Mutating a nanobody against a cupin from Pseudomonadota

Target cupin: MDEAEFRNKAKAEGYSEPEVHEVELALAKEMHTHDQSVLSLVLSGECTMINENGFKTIGPGDCCENPAGTLHTEQIGANGVIALVSIK

Starting nanobody, numbered sequentially along the chain: QVKLEESGGGLVQAGGSLRLSCAASGRTFDILFMGWFRQTPGKERELVAAIMWSRGITHYADSVKGRFTISRDNAKSTVYLQMNSLKPEDTAVYYCAAQVAGDEDNYWGPGTQVTVSS

Structure prediction before any mutation:
């Protein structure tokens, strides 16, 4: 998925205007939920989502939706991640 | 393709300890994450512990923090779960899981039963 496709998806599904987030490798986060659904497109690097269904690693061009209330954590890849992030 | 095999499950008294092992074979060079999940009949599966293969960064469910320790041996492509201070609510089938680079789906072991009696 390219950035234009992602922006169209975000708009069509009622998500906010995407913002660029740059995140470095970090220590483990606790399992948590969000009050808002999160839609992301990875531009560079990678991130692994960890939830009851297992592991999902996303890299450049991969889109991921995390619905509000989903118990999860994430692990930033060794080289960090740059992503477009939108919420609703 | 990766194959996962768990071992070390069994019956133990509350307060006791067990150590689970999960050996990976096949295309193990590209492992990104390994971990342990558990499930009781009629309930949703839950994460127990996970380890980032490249950096050794660990993640734990709140219910097991301070009692369980995940570790890895890269040379053996093996992950371990040391389970201390076991409680009856830890009774479940424990599944090993792995994320491998280039594969969208996770690999899962057949599971090993852990039963904690009072």
């Amino acid at each position: 998925m390219d950035e234009a496709e992602f922006r169209n998806k975000a708009k069509a599904e009622g998500y906010s205007e995407p913002e660029v987030h740059e995140v470095e490798l970090a220590l483990a986060k606790e399992m948590h939920t969000h009050d808002q659904s999160v839609l992301s497109l990875v531009l560079s690097g990678e991130c692994t989502m960890i939830n009851e269904n297992g592991f999902k690693t996303i890299g450049p061009g991969d889109c991921c939706e995390n619905p509000a209330g989903t118990l999860h954590t994430e692990q930033i890849g060794a080289n960090g991640v740059i992503a477009l992030v939108s919420i609703k | 393709q990766v194959k996962l095999e768990e071992s070390g499950g069994g019956l133990v008294q509350a307060g006791g300890s067990l150590r689970l092992s999960c050996a990976a074979s096949g295309r193990t060079f590209d492992i990104l994450f390994m971990g342990w999940f558990r499930q009781t009949p009629g309930k949703e599966r839950e994460l127990v512990a996970a380890i980032m293969w490249s950096r050794g960064i660990t993640h734990y469910a709140d219910s097991v923090k301070g009692r369980f320790t995940i570790s890895r041996d890269n040379a053996k492509s093996t992950v371990y779960l040391q389970m201390n201070s076991l409680k009856p609510e830890d009774t479940a089938v424990y599944y090993c899981a792995a994320q491998v680079a280039g594969d969208e789906d996770n690999y899962w072991g057949p599971g090993t039963q852990v039963t904690v009696s009072s």

Every complex described here is a model, and every binding outcome is a prediction drawn from it, not a measurement.

Trial 1 makes H59Q in CDR2 and Q99Y in CDR3, and computed binding goes down sharply. In the parent, the starting nanobody, H59 lies against target A28, I50 and T73 and hydrogen bonds to target Q75, while Q99 hydrogen bonds to the backbone of target T57. The variant has no reliable pose, and either mutation could be responsible.

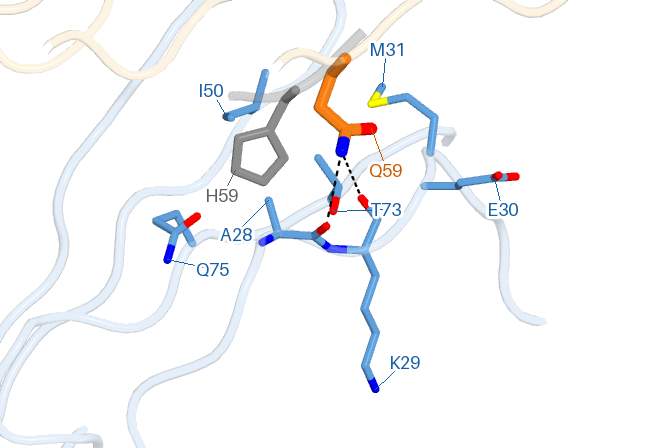
H59Q near target A28, I50, T73 and Q75, with the old side chain gray, the new one orange and target residues blue. In every panel, a dashed line is a polar contact in that particular model; the text goes by what most predictions agree on, which may be fewer bonds.

Trial 2 pairs L32M in CDR1 with M52R in CDR2. Computed binding falls a long way. The parent's L32 rests on target T57, and its M52 covers target Q75, G77 and A78. Arginine brings length and charge to that patch, but without a dependable placement we cannot separate its effect from that of L32M.

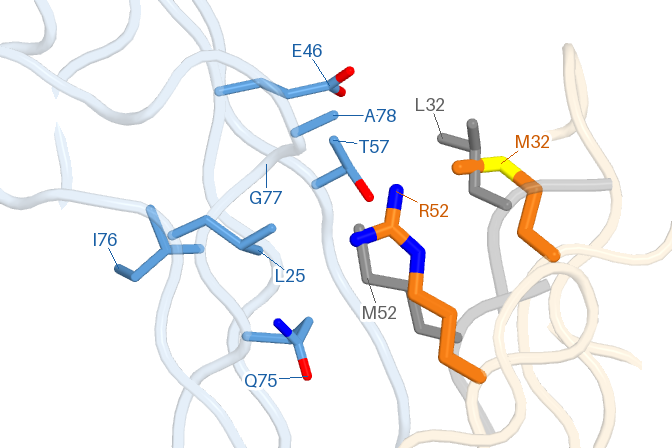
M52R and L32M, with target L25, T57, Q75, G77 and A78.

With F33E in CDR1 and A50P in CDR2, trial 3 sends computed binding far down. The parent's F33 sits among target T48, I50, F55 and Q75, and its A50 also meets F55. The new pose is uncertain. A carboxylate would suit this largely nonpolar surface poorly, and proline could distort the nanobody's strand.

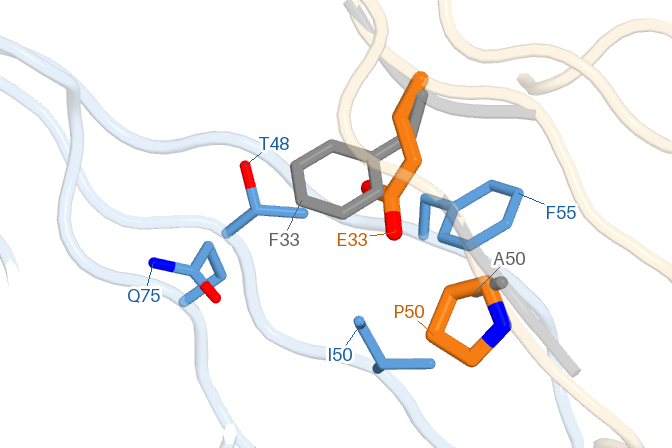
F33E and A50P overlaid on the parent's pose, near target T48, I50, F55 and Q75.

Trial 4 tests G35D at the end of CDR1, and computed binding goes down steeply. The parent's glycine only grazes target F55. The variant cannot be placed with confidence, but aspartate probably crowds that aromatic ring and buries a charge beside it.

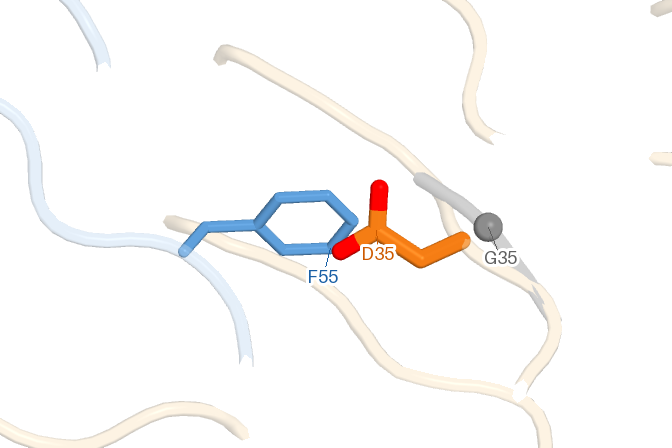
G35D overlaid on the parent's pose, beside target F55.

Trial 5 makes T58S in CDR2. Computed binding goes up, and this variant becomes the parent. Threonine and serine both just brush target A28, so local contacts do not explain the gain. Elsewhere, nanobody R45 gains a hydrogen bond to the backbone of target N53, and the backbone of nanobody L47 gains one to target E52. Nanobody E44 also no longer sits close to the like charge of E52. A subtle change in seating may be what helps.

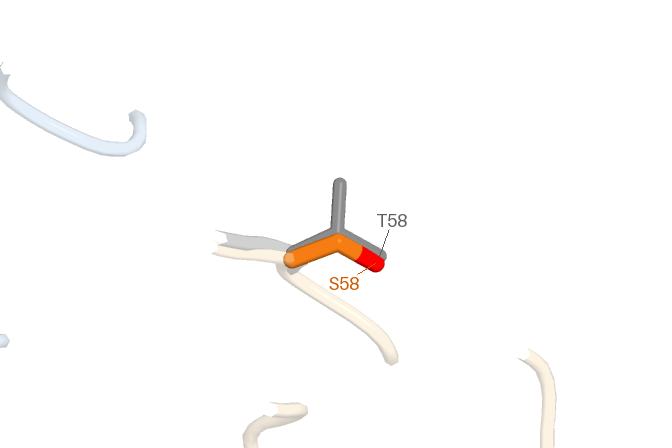
T58S, with no target residue close enough to draw.

In trial 6, I57W in CDR2 takes computed binding down by a wide margin. Isoleucine lies against target A28 and Q75, whereas tryptophan keeps Q75 but trades A28 for L25 and L27. Nanobody R45 loses its hydrogen bonds to the backbone of target E52 and N53, suggesting that the bulky ring shifts the whole nanobody.

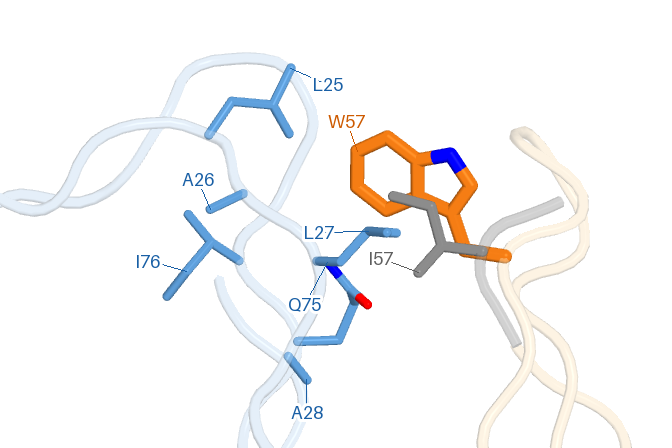
I57W among target L25, L27, A28 and Q75.

Trial 7 introduces Q99L, and computed binding drops heavily. Leucine still touches target F55, but loses glutamine's packing on target T57 and cannot reproduce its hydrogen bond to that backbone. Nanobody L32 leaves T57 too, and E44 moves back near the like charge of target E52. The amide seems to help anchor CDR3 to this strand.

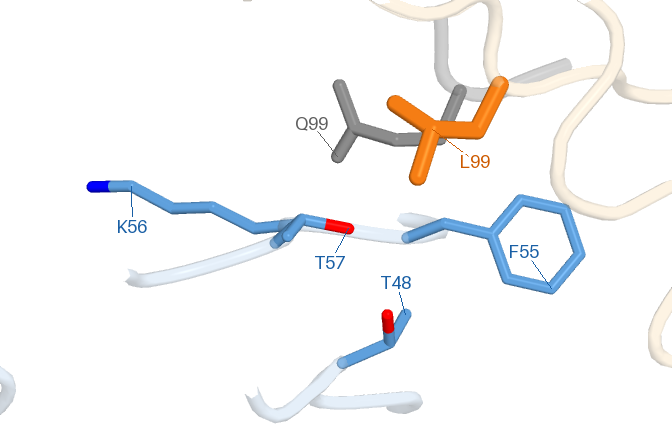
Q99L beside target F55, K56 and T57.

Trial 8 combines S58N in CDR2 with N106R in CDR3. The result is a large fall in computed binding. The parent's S58 makes little contact, but its N106 lies against target F55 and hydrogen bonds to its backbone. Arginine may be too long for that role, though no trustworthy pose emerges and S58N could contribute.

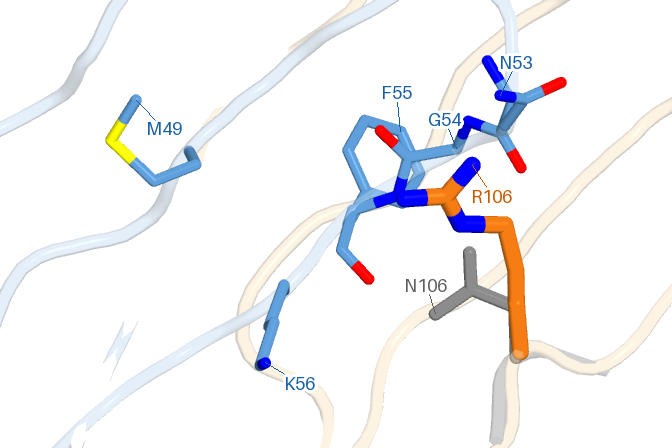
N106R overlaid on the parent's pose, near target N53, G54 and F55.

For M52S, in trial 9, computed binding goes far down. The parent's methionine spans target L25, Q75, G77 and A78, while serine offers only a hydrogen bond to Q75. Nanobody R55 picks up contacts with target I76 and A78, but R45 loses its bond to target N53. The new contacts apparently do not make up for what is lost.

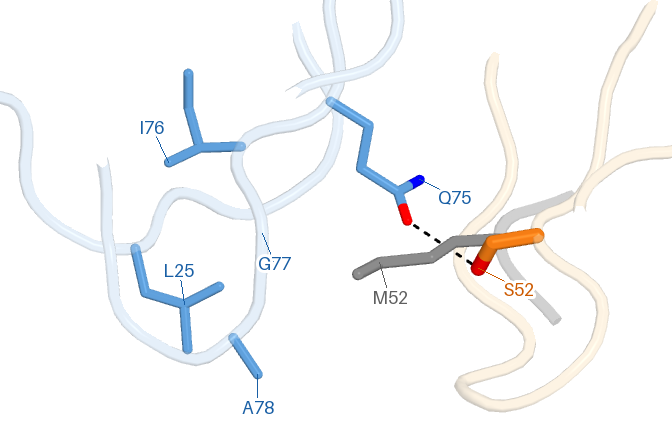
M52S near target L25, Q75, G77 and A78.

Trial 10 makes F33W, and computed binding declines sharply. Tryptophan keeps phenylalanine's contacts with target T48, I50, F55 and Q75, and even adds a hydrogen bond to T48. However, nanobody L32 comes off target T57, and the hydrogen bonds gained with T58S disappear. The larger ring probably fits only at its neighbors' expense.

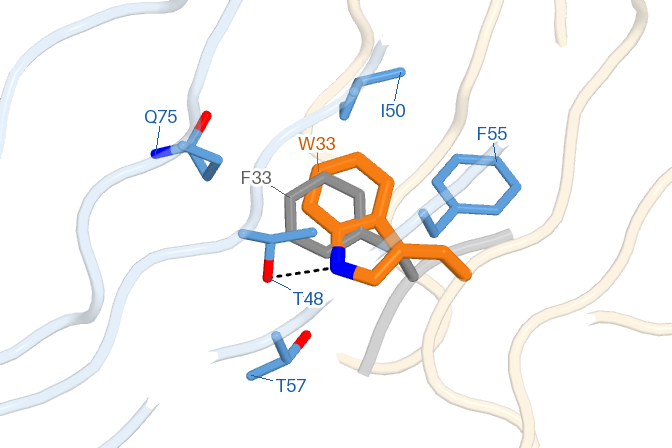
F33W among target T48, I50, F55 and Q75.

Trial 11 tries I57T in the nanobody. Computed binding goes down a great deal. Threonine stays on target Q75 but gives up A28, and the framework hydrogen bonds gained with T58S are lost again. Since tryptophan also loses A28, isoleucine's intermediate size and nonpolar shape look well matched to this spot.

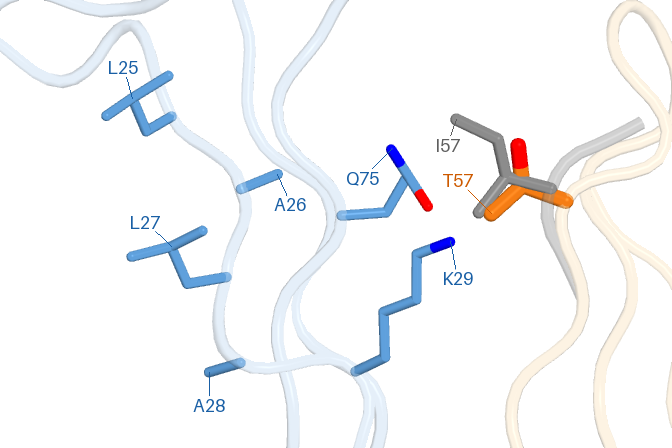
Nanobody I57T near target A28 and Q75.

F33Y and N106Y come together in trial 12, where computed binding plunges. Both parent residues touch target F55. Tyrosine adds a hydroxyl to the ring at 33 and replaces a compact, backbone-binding amide at 106. The modeled pose is too doubtful to show which matters more.

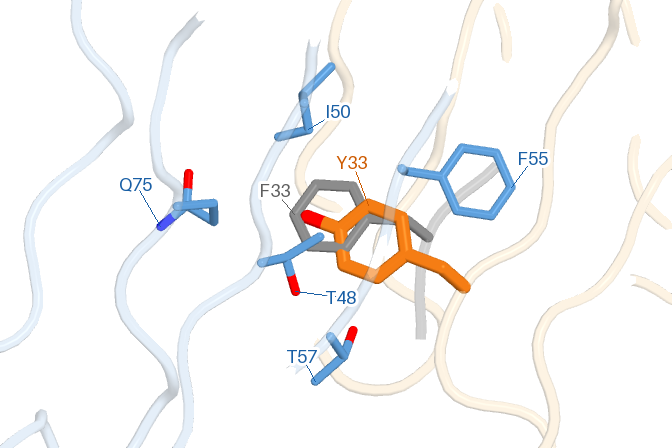
F33Y near target T48, I50, F55 and Q75.

Trial 13 makes N106V alone, and computed binding goes down strongly. Valine is close to asparagine in size, but its side chain cannot hydrogen bond to the backbone of target F55. That is a plausible cause, although the variant has no convincing pose to confirm it.

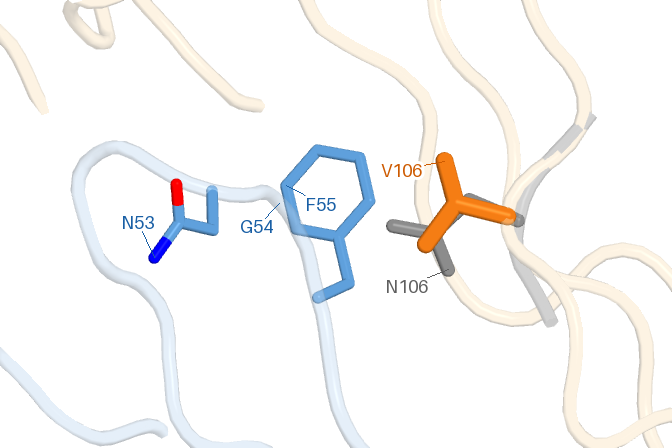
N106V overlaid on the parent's pose, near target N53, G54 and F55.

In trial 14, F33M joins N106Y, and computed binding is far lower. Methionine is nonpolar but lacks the flat ring that the parent sets against target I50 and F55. Again the placement is unreliable. Because trial 12 shares N106Y, that mutation alone could account for both results.

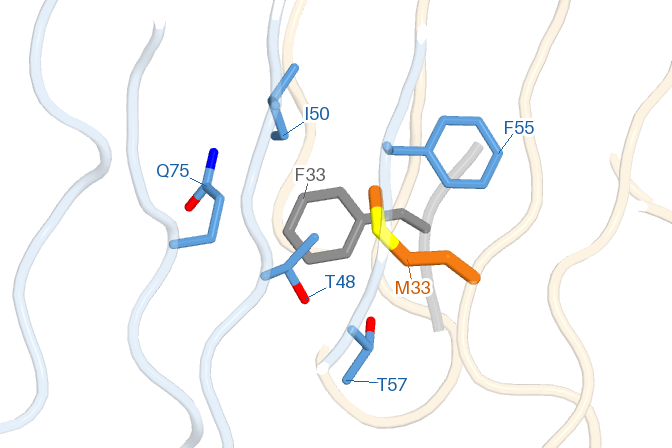
F33M near target T48, I50, F55 and Q75.

Trial 15 pairs L32I with M52E. Computed binding goes up, making this the new parent. Isoleucine keeps leucine's contact with target T57, while glutamate gives up methionine's packing and only skims target Q75. Nanobody R55 now hydrogen bonds to the backbone of target I76 and rests on A78. Those contacts also appear with M52S, so they cannot be the whole explanation. Methionine is evidently dispensable in this combination, but neither mutation can be credited alone.

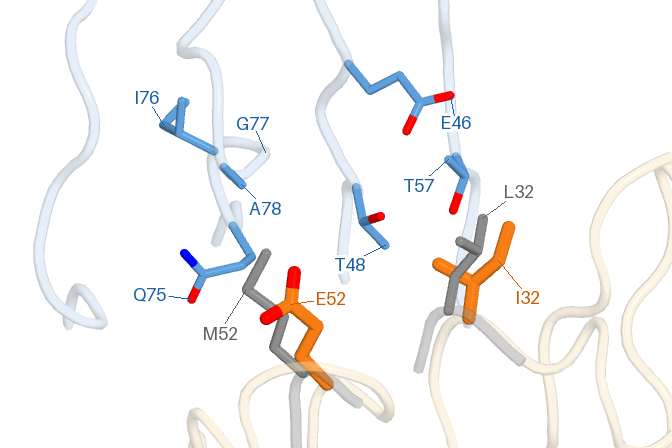
M52E and L32I, with target T57, Q75, I76 and A78.

Trial 16 makes F33L and A50G, and computed binding goes down steeply. Both mutations trim nanobody side chains that meet target F55 in the parent. They might leave a gap around its ring, though the uncertain pose cannot establish that.

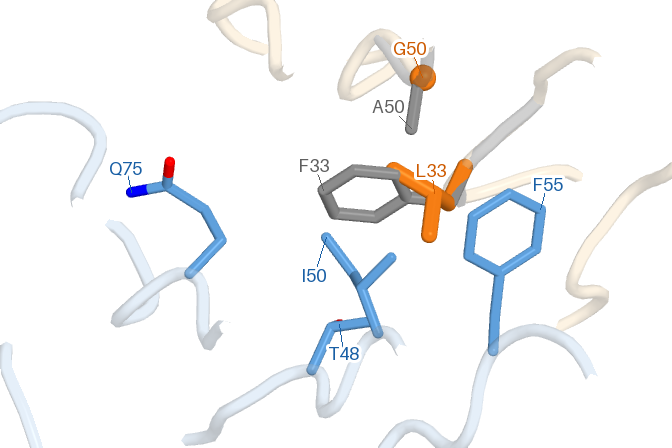
F33L and A50G overlaid on the parent's pose, near target T48, I50, F55 and Q75.

The best design is therefore that of trial 15, carrying L32I, M52E and T58S. Its computed binding is far above that of the starting nanobody, and its modeled interface is moderately confident.

Final nanobody: QVKLEESGGGLVQAGGSLRLSCAASGRTFDIIFMGWFRQTPGKERELVAAIEWSRGISHYADSVKGRFTISRDNAKSTVYLQMNSLKPEDTAVYYCAAQVAGDEDNYWGPGTQVTVSS

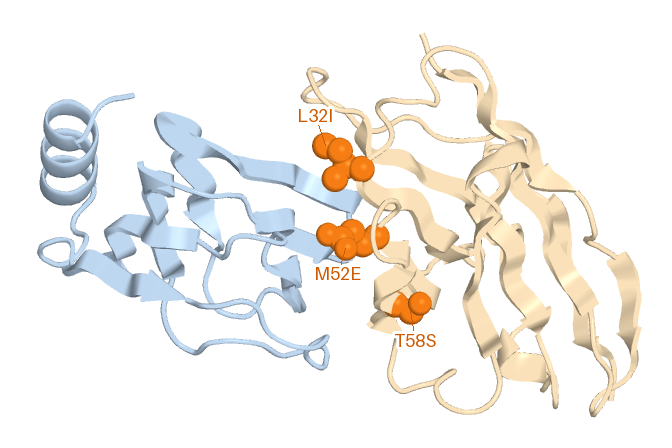
The final complex, with the target pale blue, the nanobody pale orange and the side chains that differ from the start as orange spheres.

The predictions favor a close nonpolar fit around target I50 and F55, supplied by nanobody F33, F37, L47 and A50, with glycine kept at 35. Phenylalanine is the preferred residue at 33, although only tryptophan is tested there alone. The target's backbone wants polar partners: the nanobody's Q99 amide at T57, its N106 amide at F55, and R45 at E52. Around target A28 and Q75, the favored design keeps a medium-sized nonpolar residue at nanobody position 57 and a histidine at 59 that both packs and hydrogen bonds. Nanobody K65 supplies a positive charge for target E30.

The models also favor serine at nanobody position 58 and the pairing of I32 with E52, for reasons the contacts only partly reveal. They argue against extra bulk at 33 or 57, threonine at 57, aspartate at 35, serine alone at 52, and nonpolar replacements for the amides at 99 and 106. A new local hydrogen bond is no guarantee of better predicted binding when contacts elsewhere give way.